# Shaping a minibinder for a cupin surface

The surface this binder covers is made mostly of loops, rich in proline and valine, alongside a few strand residues. It belongs to a cupin domain-containing protein from *Baekduia soli*. All structures and changes in binding described here are computer predictions, not experimental observations.

Target sequence: MTSAKLGNMVVESKEVAMSDVTQVPRRHETPNAVMHTYASRALTGTVLAVWSVEMEPGATGPVHVVDGEQVIVVIDGELELTLRGETRTLRAGASAVLPAGDRRQLVNRADSPAMTLVSSRSGVRASTAQQDGVPLPWAV

Starting binder, 78 residues: QEEEEEFEAFYIYLQVYYSFLGEKAKKTGKDKDKKKFKKFKKLAKHKNYDDYKENYKEAMKFIKDDEEEFQKYLKKQQ

Structure prediction before any mutation:
């Protein structure tokens, strides 16, 4: 924390400390995937969330919407992305912007694991047309 | 049609509940929590939506039994 005095007023500001850097990602598990969170509000104090997803071979993700924009990058393997009714295969190095509110589904049709890196704002919620959103623990 | 939409809504909920059970089993280390997670893991493991649709009503019973604690967990995530 750096304090500065300005005239008759004491103004305090906080600097980002290196202690806000984490060495151990936070882990979550679902039936067919493992997530590791590298940055988020709860983990590192940032408004951004960054996590990886490793999807098992053959895993079918949910059809859903998310209430914040996401960027997904395929780091290893390949995934089938269906977005706004159009299906495309994303291979390592490919990326996609997933707009808030658009229905999406990710499927790993391959015989090997696929890994992606995902970013969004912290606290995004996933929902369907019929239910209020649920928070995604890996993005908190 | 209507059943499909209900299943889609539940499927997202199940993903988060699975993570909750896993976290709880790891945090507490208690046999009862580990056994519950192991049982739910078998129930929730699926290769396609059809396998999952057959099991979702039983999975709903797990969530219903934990409803108060699970809602507290969800609130903490906000």
């Amino acid at each position: 924390m750096t304090s500065a005095k300005l005239g008759n007023m004491v103004v305090e500001s906080k600097e980002v400390a290196m202690s806000d850097v984490t060495q151990v990602p936070r882990r979550h598990e679902t039936p067919n995937a493992v997530m590791h969170t590298y940055a988020s509000r709860a983990l590192t104090g940032t408004v951004l969330a960054v996590w990886s997803v490793e999807m098992e071979p053959g895993a079918t993700g949910p059809v859903h919407v998310v209430d914040g924009e996401q960027v997904i990058v395929v780091i290893d393997g390949e995934l089938e992305l269906t977005l706004r009714g159009e299906t495309r295969t994303l291979r390592a190095g490919a990326s996609a912007v997933l707009p808030a509110g658009d229905r999406r589904q990710l499927v790993n049709r391959a015989d090997s694991p696929a890994m992606t890196l995902v970013s969004s704002r912290s606290g995004v919620r996933a929902s369907t047309a019929q239910q209020d959103g649920v928070p995604l623990p890996w993005a908190v | 049609q209507e059943e499909e939409e209900e299943f889609e809504a539940f499927y997202i909920y199940l993903q988060v509940y699975y993570s909750f059970l896993g976290e709880k089993a790891k945090k507490t280390g208690k046999d009862k929590d580990k056994k519950k997670f192991k049982k739910f893991k078998k129930l929730a493991k699926h290769k396609n939506y059809d396998d999952y649709k057959e099991n979702y009503k039983e999975a709903m019973k797990f969530i219903k039994d934990d409803e108060e604690e699970f809602q507290k967990y969800l609130k903490k995530q906000q």

The binder's first helix lies across the target, from Val63 and Arg103 to His28, while its third helix and tail reach Thr60, Pro135 and Pro137. Each variant makes its replacements in the best design so far and is compared with it.

## 1. Ile12Tyr

Binder Ile12, in the first helix, rests against target Pro62, His64, Ala126 and Ser127. How does tyrosine fare there?

The variant is inferior by the score. The ring gives up target Ser127 and reaches Val134 and Leu136, but its bulk may fit this recess less comfortably.

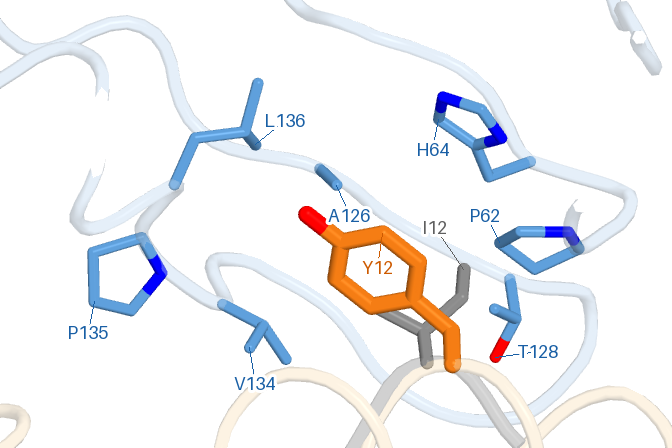
Ile12Tyr, with the old side chain in gray, the new in orange and target residues, including Pro62, His64 and Val134, in blue. In every panel, a dashed line is a polar contact in that particular model; the text goes by what most predictions agree on, which may be fewer bonds.

## 2. Tyr49Asp

In the third helix, binder Tyr49 leans on target Thr60. What happens with a short, acidic side chain?

The score is essentially unchanged, and tyrosine stays. Aspartate makes no lasting target contact, while binder Tyr18 gains a hydrogen bond to target Glu29, which may offset the loss.

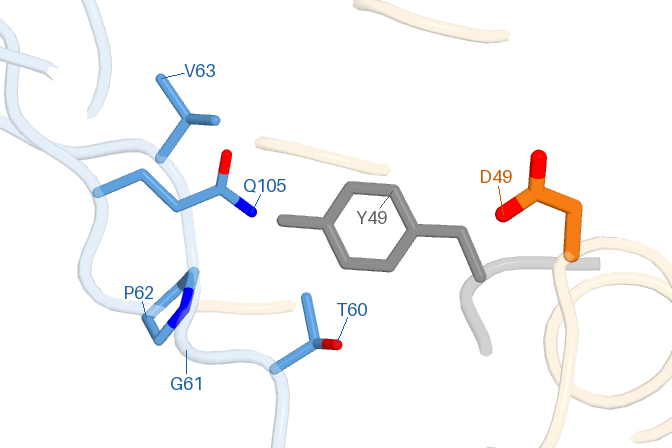
Tyr49Asp beside target Thr60, Gly61 and Val63.

## 3. Ser19His

Binder Ser19, in the first helix, sits against target His28. What does histidine do in its place?

By the score, this variant is far inferior. It has no reliable predicted placement on the target; perhaps the ring needs more room than the serine leaves.

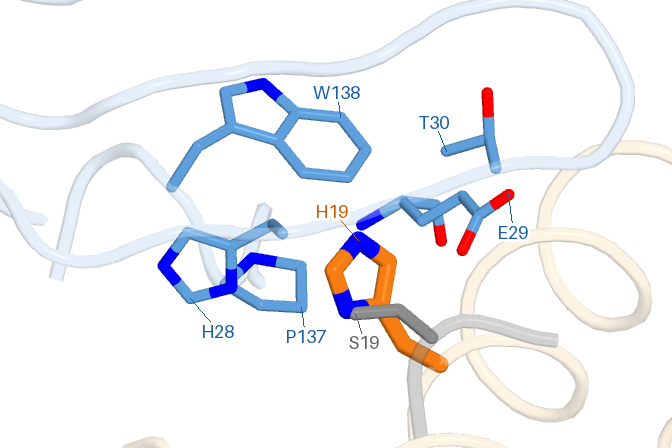
Ser19His near target His28, Pro137 and Trp138.

## 4. Tyr18Asn

Next door, binder Tyr18 covers target Glu29, Thr30 and Pro31. How does asparagine compare?

It is far inferior by the score, and the complex cannot be modelled with confidence. A small amide probably cannot replace a broad ring lying across backbone and proline.

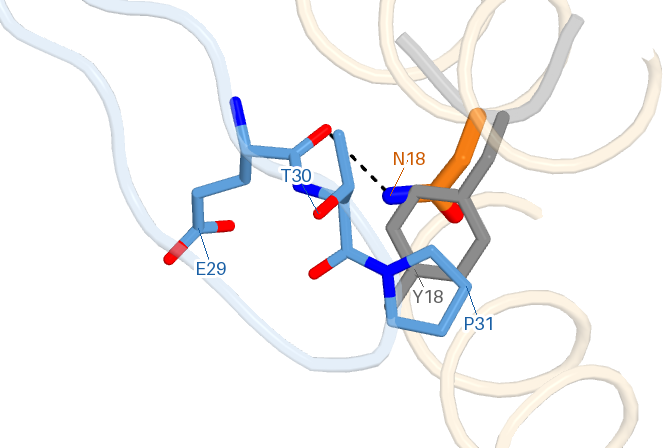
Tyr18Asn with target Glu29, Thr30 and Pro31.

## 5. Gln77Tyr

Binder Gln77, in the tail, touches target Pro135 and Pro137. What follows when it becomes tyrosine?

The variant is far superior by the score and becomes the best design so far. Tyr77 lies against target Pro135 and Val140, a nonpolar patch that plausibly suits a ring better than an amide. Elsewhere, binder Gln15 gains a hydrogen bond to target Asn32, while binder Glu23 loses one to His28.

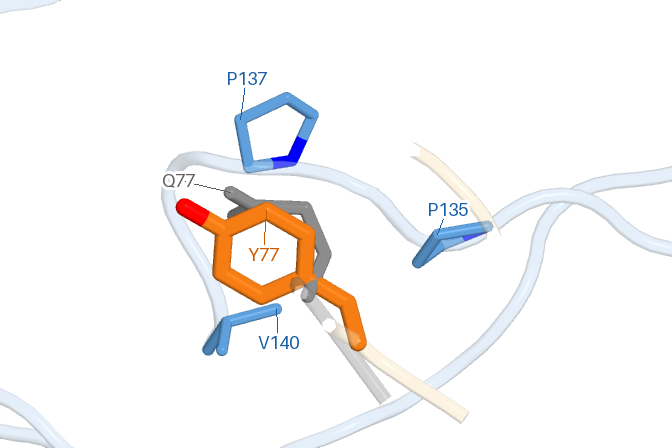
Gln77Tyr among target Pro135, Pro137 and Val140.

## 6. Phe10Tyr

Binder Phe10, in the first helix, has no consistent contact with the target. What does adding a hydroxyl do?

The result is far inferior by the score. Tyrosine also stays off the target, so the contacts offer no explanation; the hydroxyl might disturb the binder's own packing.

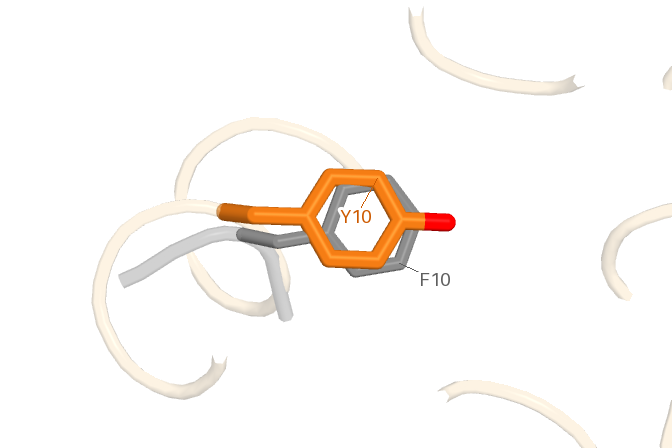
Phe10Tyr, with no target residue close enough to be drawn.

## 7. Ile12Pro

In the best design so far, binder Ile12 touches target His64 and Thr128. How does proline fare?

This variant is inferior by the score. Proline touches only target Ala126, and binder Tyr11 and Gln15 lose hydrogen bonds to the target's Thr60 backbone and Thr30, respectively. Lacking a backbone NH, proline may distort the helix.

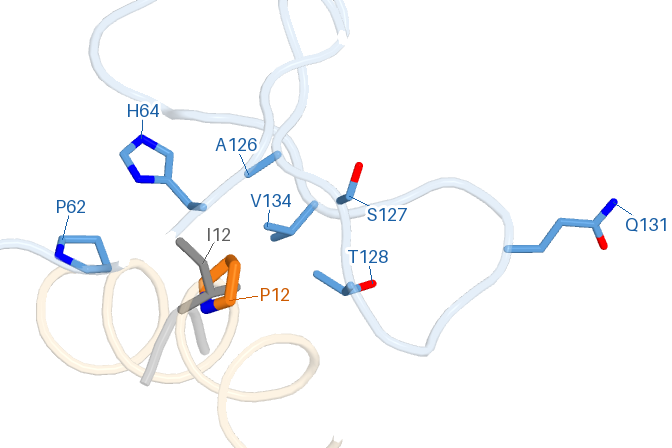
Ile12Pro near target His64, Ala126 and Thr128.

## 8. Glu5Arg/Gln15Met

In the first helix, binder Glu5 hydrogen-bonds to target Gln130, while binder Gln15 bonds to target Thr30 and Asn32 and touches Pro62. What comes of arginine and methionine together?

The pair is inferior by the score. Arg5 only grazes target Gln130, and Met15 meets Thr30, Pro62 and Trp138 without hydrogen bonds. Losing those polar links may be the cost, though the two replacements cannot be separated.

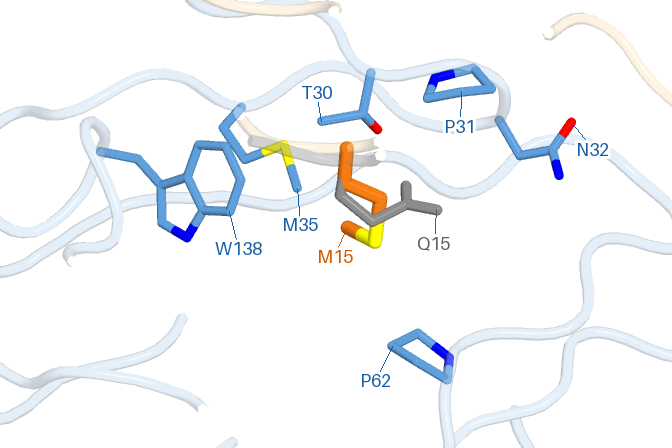
Gln15Met with target Thr30, Asn32, Pro62 and Trp138.

## 9. Tyr49Phe

Binder Tyr49 still rests on target Thr60. What if it keeps the ring but sheds the hydroxyl?

By the score, the variant is inferior. Phenylalanine has no persistent target contact, which suggests that a ring alone does not hold this edge.

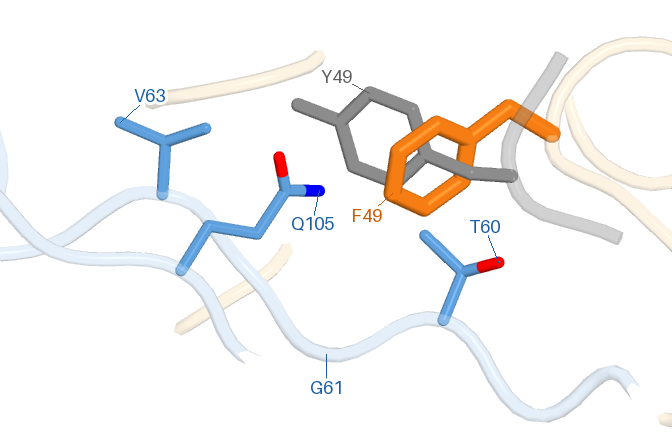
Tyr49Phe beside target Thr60, Val63 and Gln105.

## 10. Glu6Met/Ala44Gly

Binder Glu6, in the first helix, stays clear of the target, and Ala44, in the second, just brushes target Pro31. How do methionine and glycine fare together?

They are far inferior by the score, and no dependable arrangement of the complex emerges. Glycine may loosen its helix, or losing glutamate may unsettle the fold; neither is tested alone.

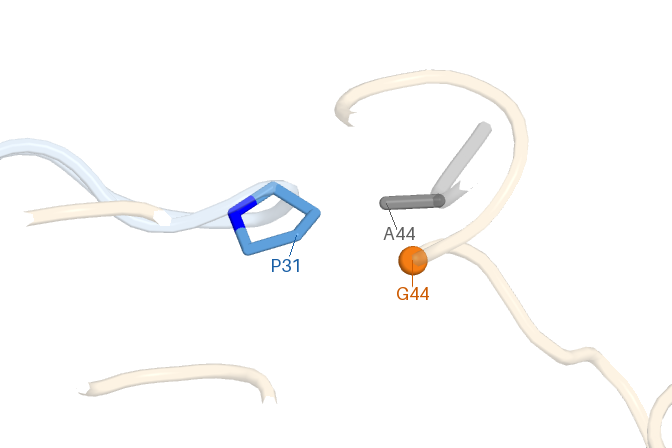
Ala44Gly next to target Pro31.

## 11. Tyr49Asn

What does a neutral amide do in place of binder Tyr49, the neighbor of target Thr60?

The score marks this variant as far inferior. Asparagine loses that contact, binder Tyr11 loses its bond to the Thr60 backbone, and binder Glu8 leaves target Val63. Aspartate also left Thr60, with no clear penalty in the starting design, so that loss alone is no explanation. The wider shifts or the different background may matter.

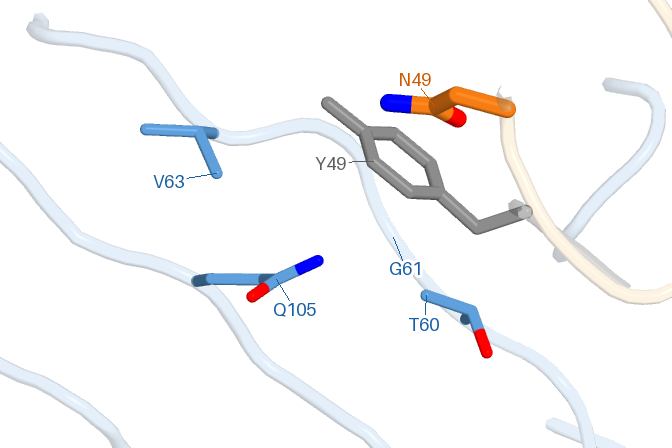
Tyr49Asn near target Thr60, Gly61 and Val63.

## 12. Leu74Lys

Late in the third helix, binder Leu74 lies against target Val134 and Pro135. How does lysine compare?

It is superior by the score and is carried forward. Lys74 still touches target Val134, and its backbone hydrogen-bonds to target Arg125. Binder Tyr13 and Glu23 also gain bonds to target Gln131 and His28. Lysine's long stem probably preserves some nonpolar contact while the binder settles a little differently.

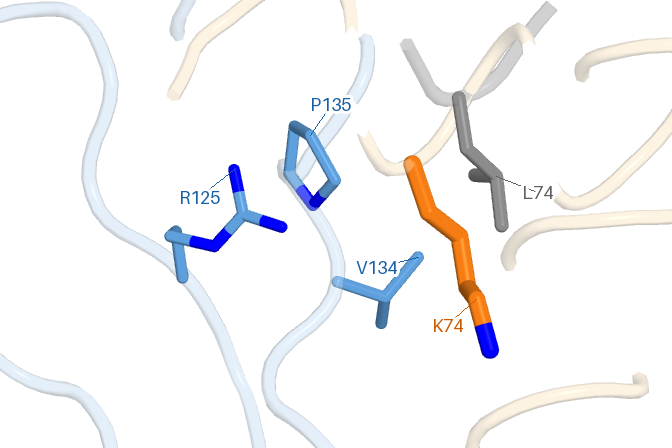
Leu74Lys with target Arg125, Val134 and Pro135.

## 13. Tyr13Pro

Binder Tyr13, midway along the first helix, bonds to target Gln131 and touches Val134. What does proline do here?

The variant proves far inferior by the score. Proline scarcely reaches target Val134, binder Glu8 loses its salt bridge to target Arg103, and binder Glu5 loses its bond to Gln130. The missing ring and a distorted helix could both contribute.

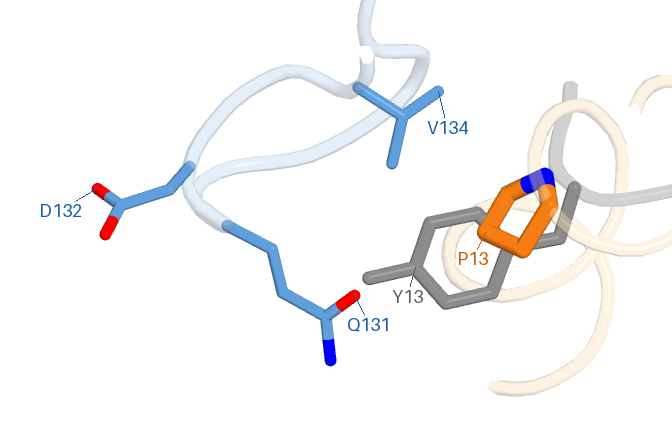
Tyr13Pro near target Gln131, Asp132 and Val134.

## 14. Phe10Tyr

Binder Phe10 still makes no regular target contact. How does tyrosine fare now that Lys74 is present?

Again it is inferior by the score, though less severely. Tyr10 now touches target Gln131, but binder Ala9 loses its contact with that residue and Tyr13 its hydrogen bond. The new contact may displace more useful ones.

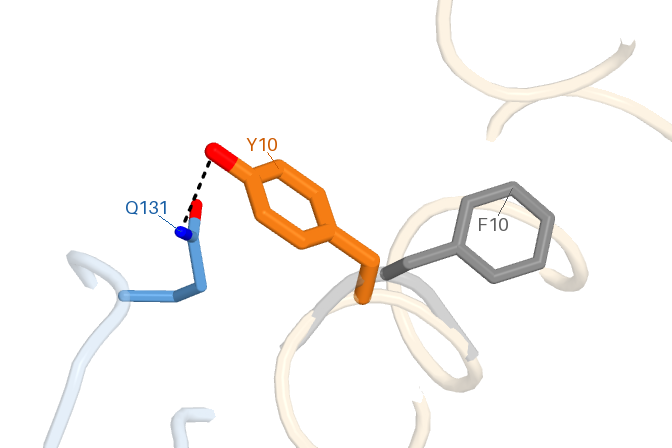
Phe10Tyr beside target Gln131.

## 15. Gln1Met/Ile12Val

Binder Gln1, at the chain's start, is off the target, while Ile12 now touches target Pro62, His64 and Ala126. What do methionine and valine bring?

Superior by the score, this pair becomes the best design so far. Met1 makes no stable target contact, and Val12 nestles against target Pro62 and Thr128. A compact, branched side chain may suit the recess better than tyrosine or proline does, but valine is not tested alone and cannot take sole credit.

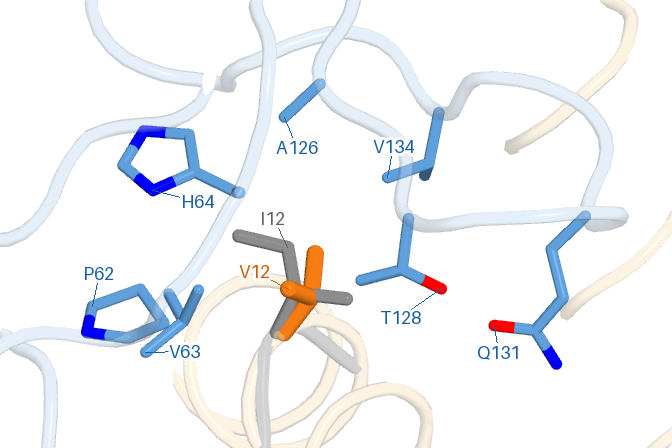
Ile12Val among target Pro62, His64, Ala126 and Thr128.

## 16. Tyr73Val/Lys75Tyr

In the third helix, binder Tyr73 covers target Val134 and Pro135 and bonds to the latter's backbone, while binder Lys75 only skims target Arg125. What happens with valine and tyrosine in their places?

This combination is far inferior by the score, and its position on the target is uncertain. Valine lacks tyrosine's reach and hydroxyl, a plausible cause, although the new bulk at binder position 75 could also be responsible.

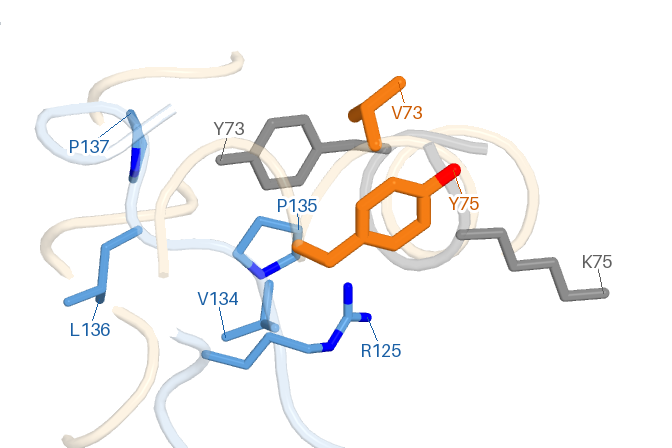
Tyr73Val/Lys75Tyr laid onto the earlier design's pose, near target Arg125, Val134 and Pro135.

## 17. Gln15Asn

Binder Gln15 bonds to target Thr30 and touches Pro62. What changes if its side chain is one carbon shorter?

By the score, the variant is far inferior. Asparagine still touches target Thr30 but bonds to Asn32 instead and no longer reaches Pro62; binder Leu14 also leaves target Pro31. Together with the methionine variant, this suggests that both length and a polar tip matter.

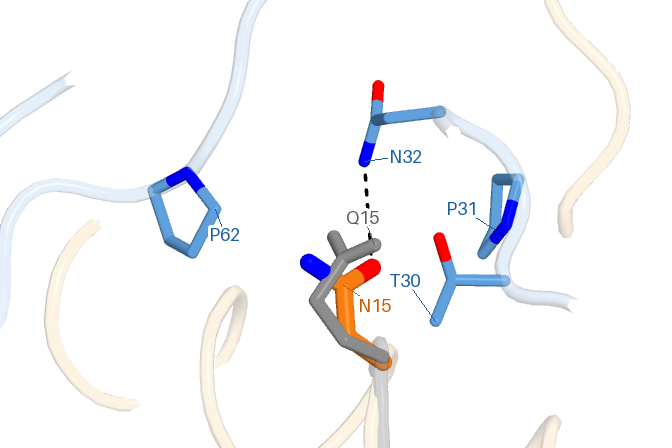
Gln15Asn with target Thr30, Pro31, Asn32 and Pro62.

## What this target wants from a binder

The best design overall carries Gln1Met/Ile12Val/Leu74Lys/Gln77Tyr. It is far superior to the start by the score, and its interface is modelled with confidence.

Final binder: MEEEEEFEAFYVYLQVYYSFLGEKAKKTGKDKDKKKFKKFKKLAKHKNYDDYKENYKEAMKFIKDDEEEFQKYKKKYQ

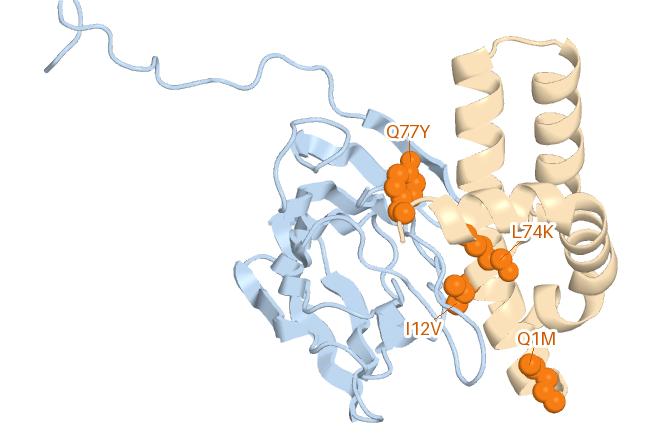
The whole final complex, with the target in pale blue, the binder in pale orange and side chains that differ from the start as orange spheres.

The predictions favor a first helix that mixes aromatic cover with well-placed polar groups. Binder Tyr18 spans target Glu29 to Pro31, and binder Tyr13 meets Gln131 and Val134. Binder position 12 appears to need a modest, branched hydrophobic side chain near target Pro62, position 15 a full-length glutamine reaching Thr30, and position 19 a small residue beside His28. Binder Glu8 pairs with target Arg103, Tyr11 bonds to Asn32 and the Thr60 backbone, and Glu23 bonds to His28, though these three are never varied.

At the binder's other end, the predictions favor Tyr73, Lys74 and Tyr77 along target Val134, Pro135 and Val140, with Tyr77 giving the largest computed gain. Binder Phe10 and Tyr49 are best retained despite their slight presence at the interface, although aspartate is tolerated at 49 in the starting design.

The modelled results argue against proline within the first helix, large rings at binder positions 12 and 19, and shorter side chains at 15 and 18. They also caution against simply adding contacts, since a new one can come at the expense of a better fit.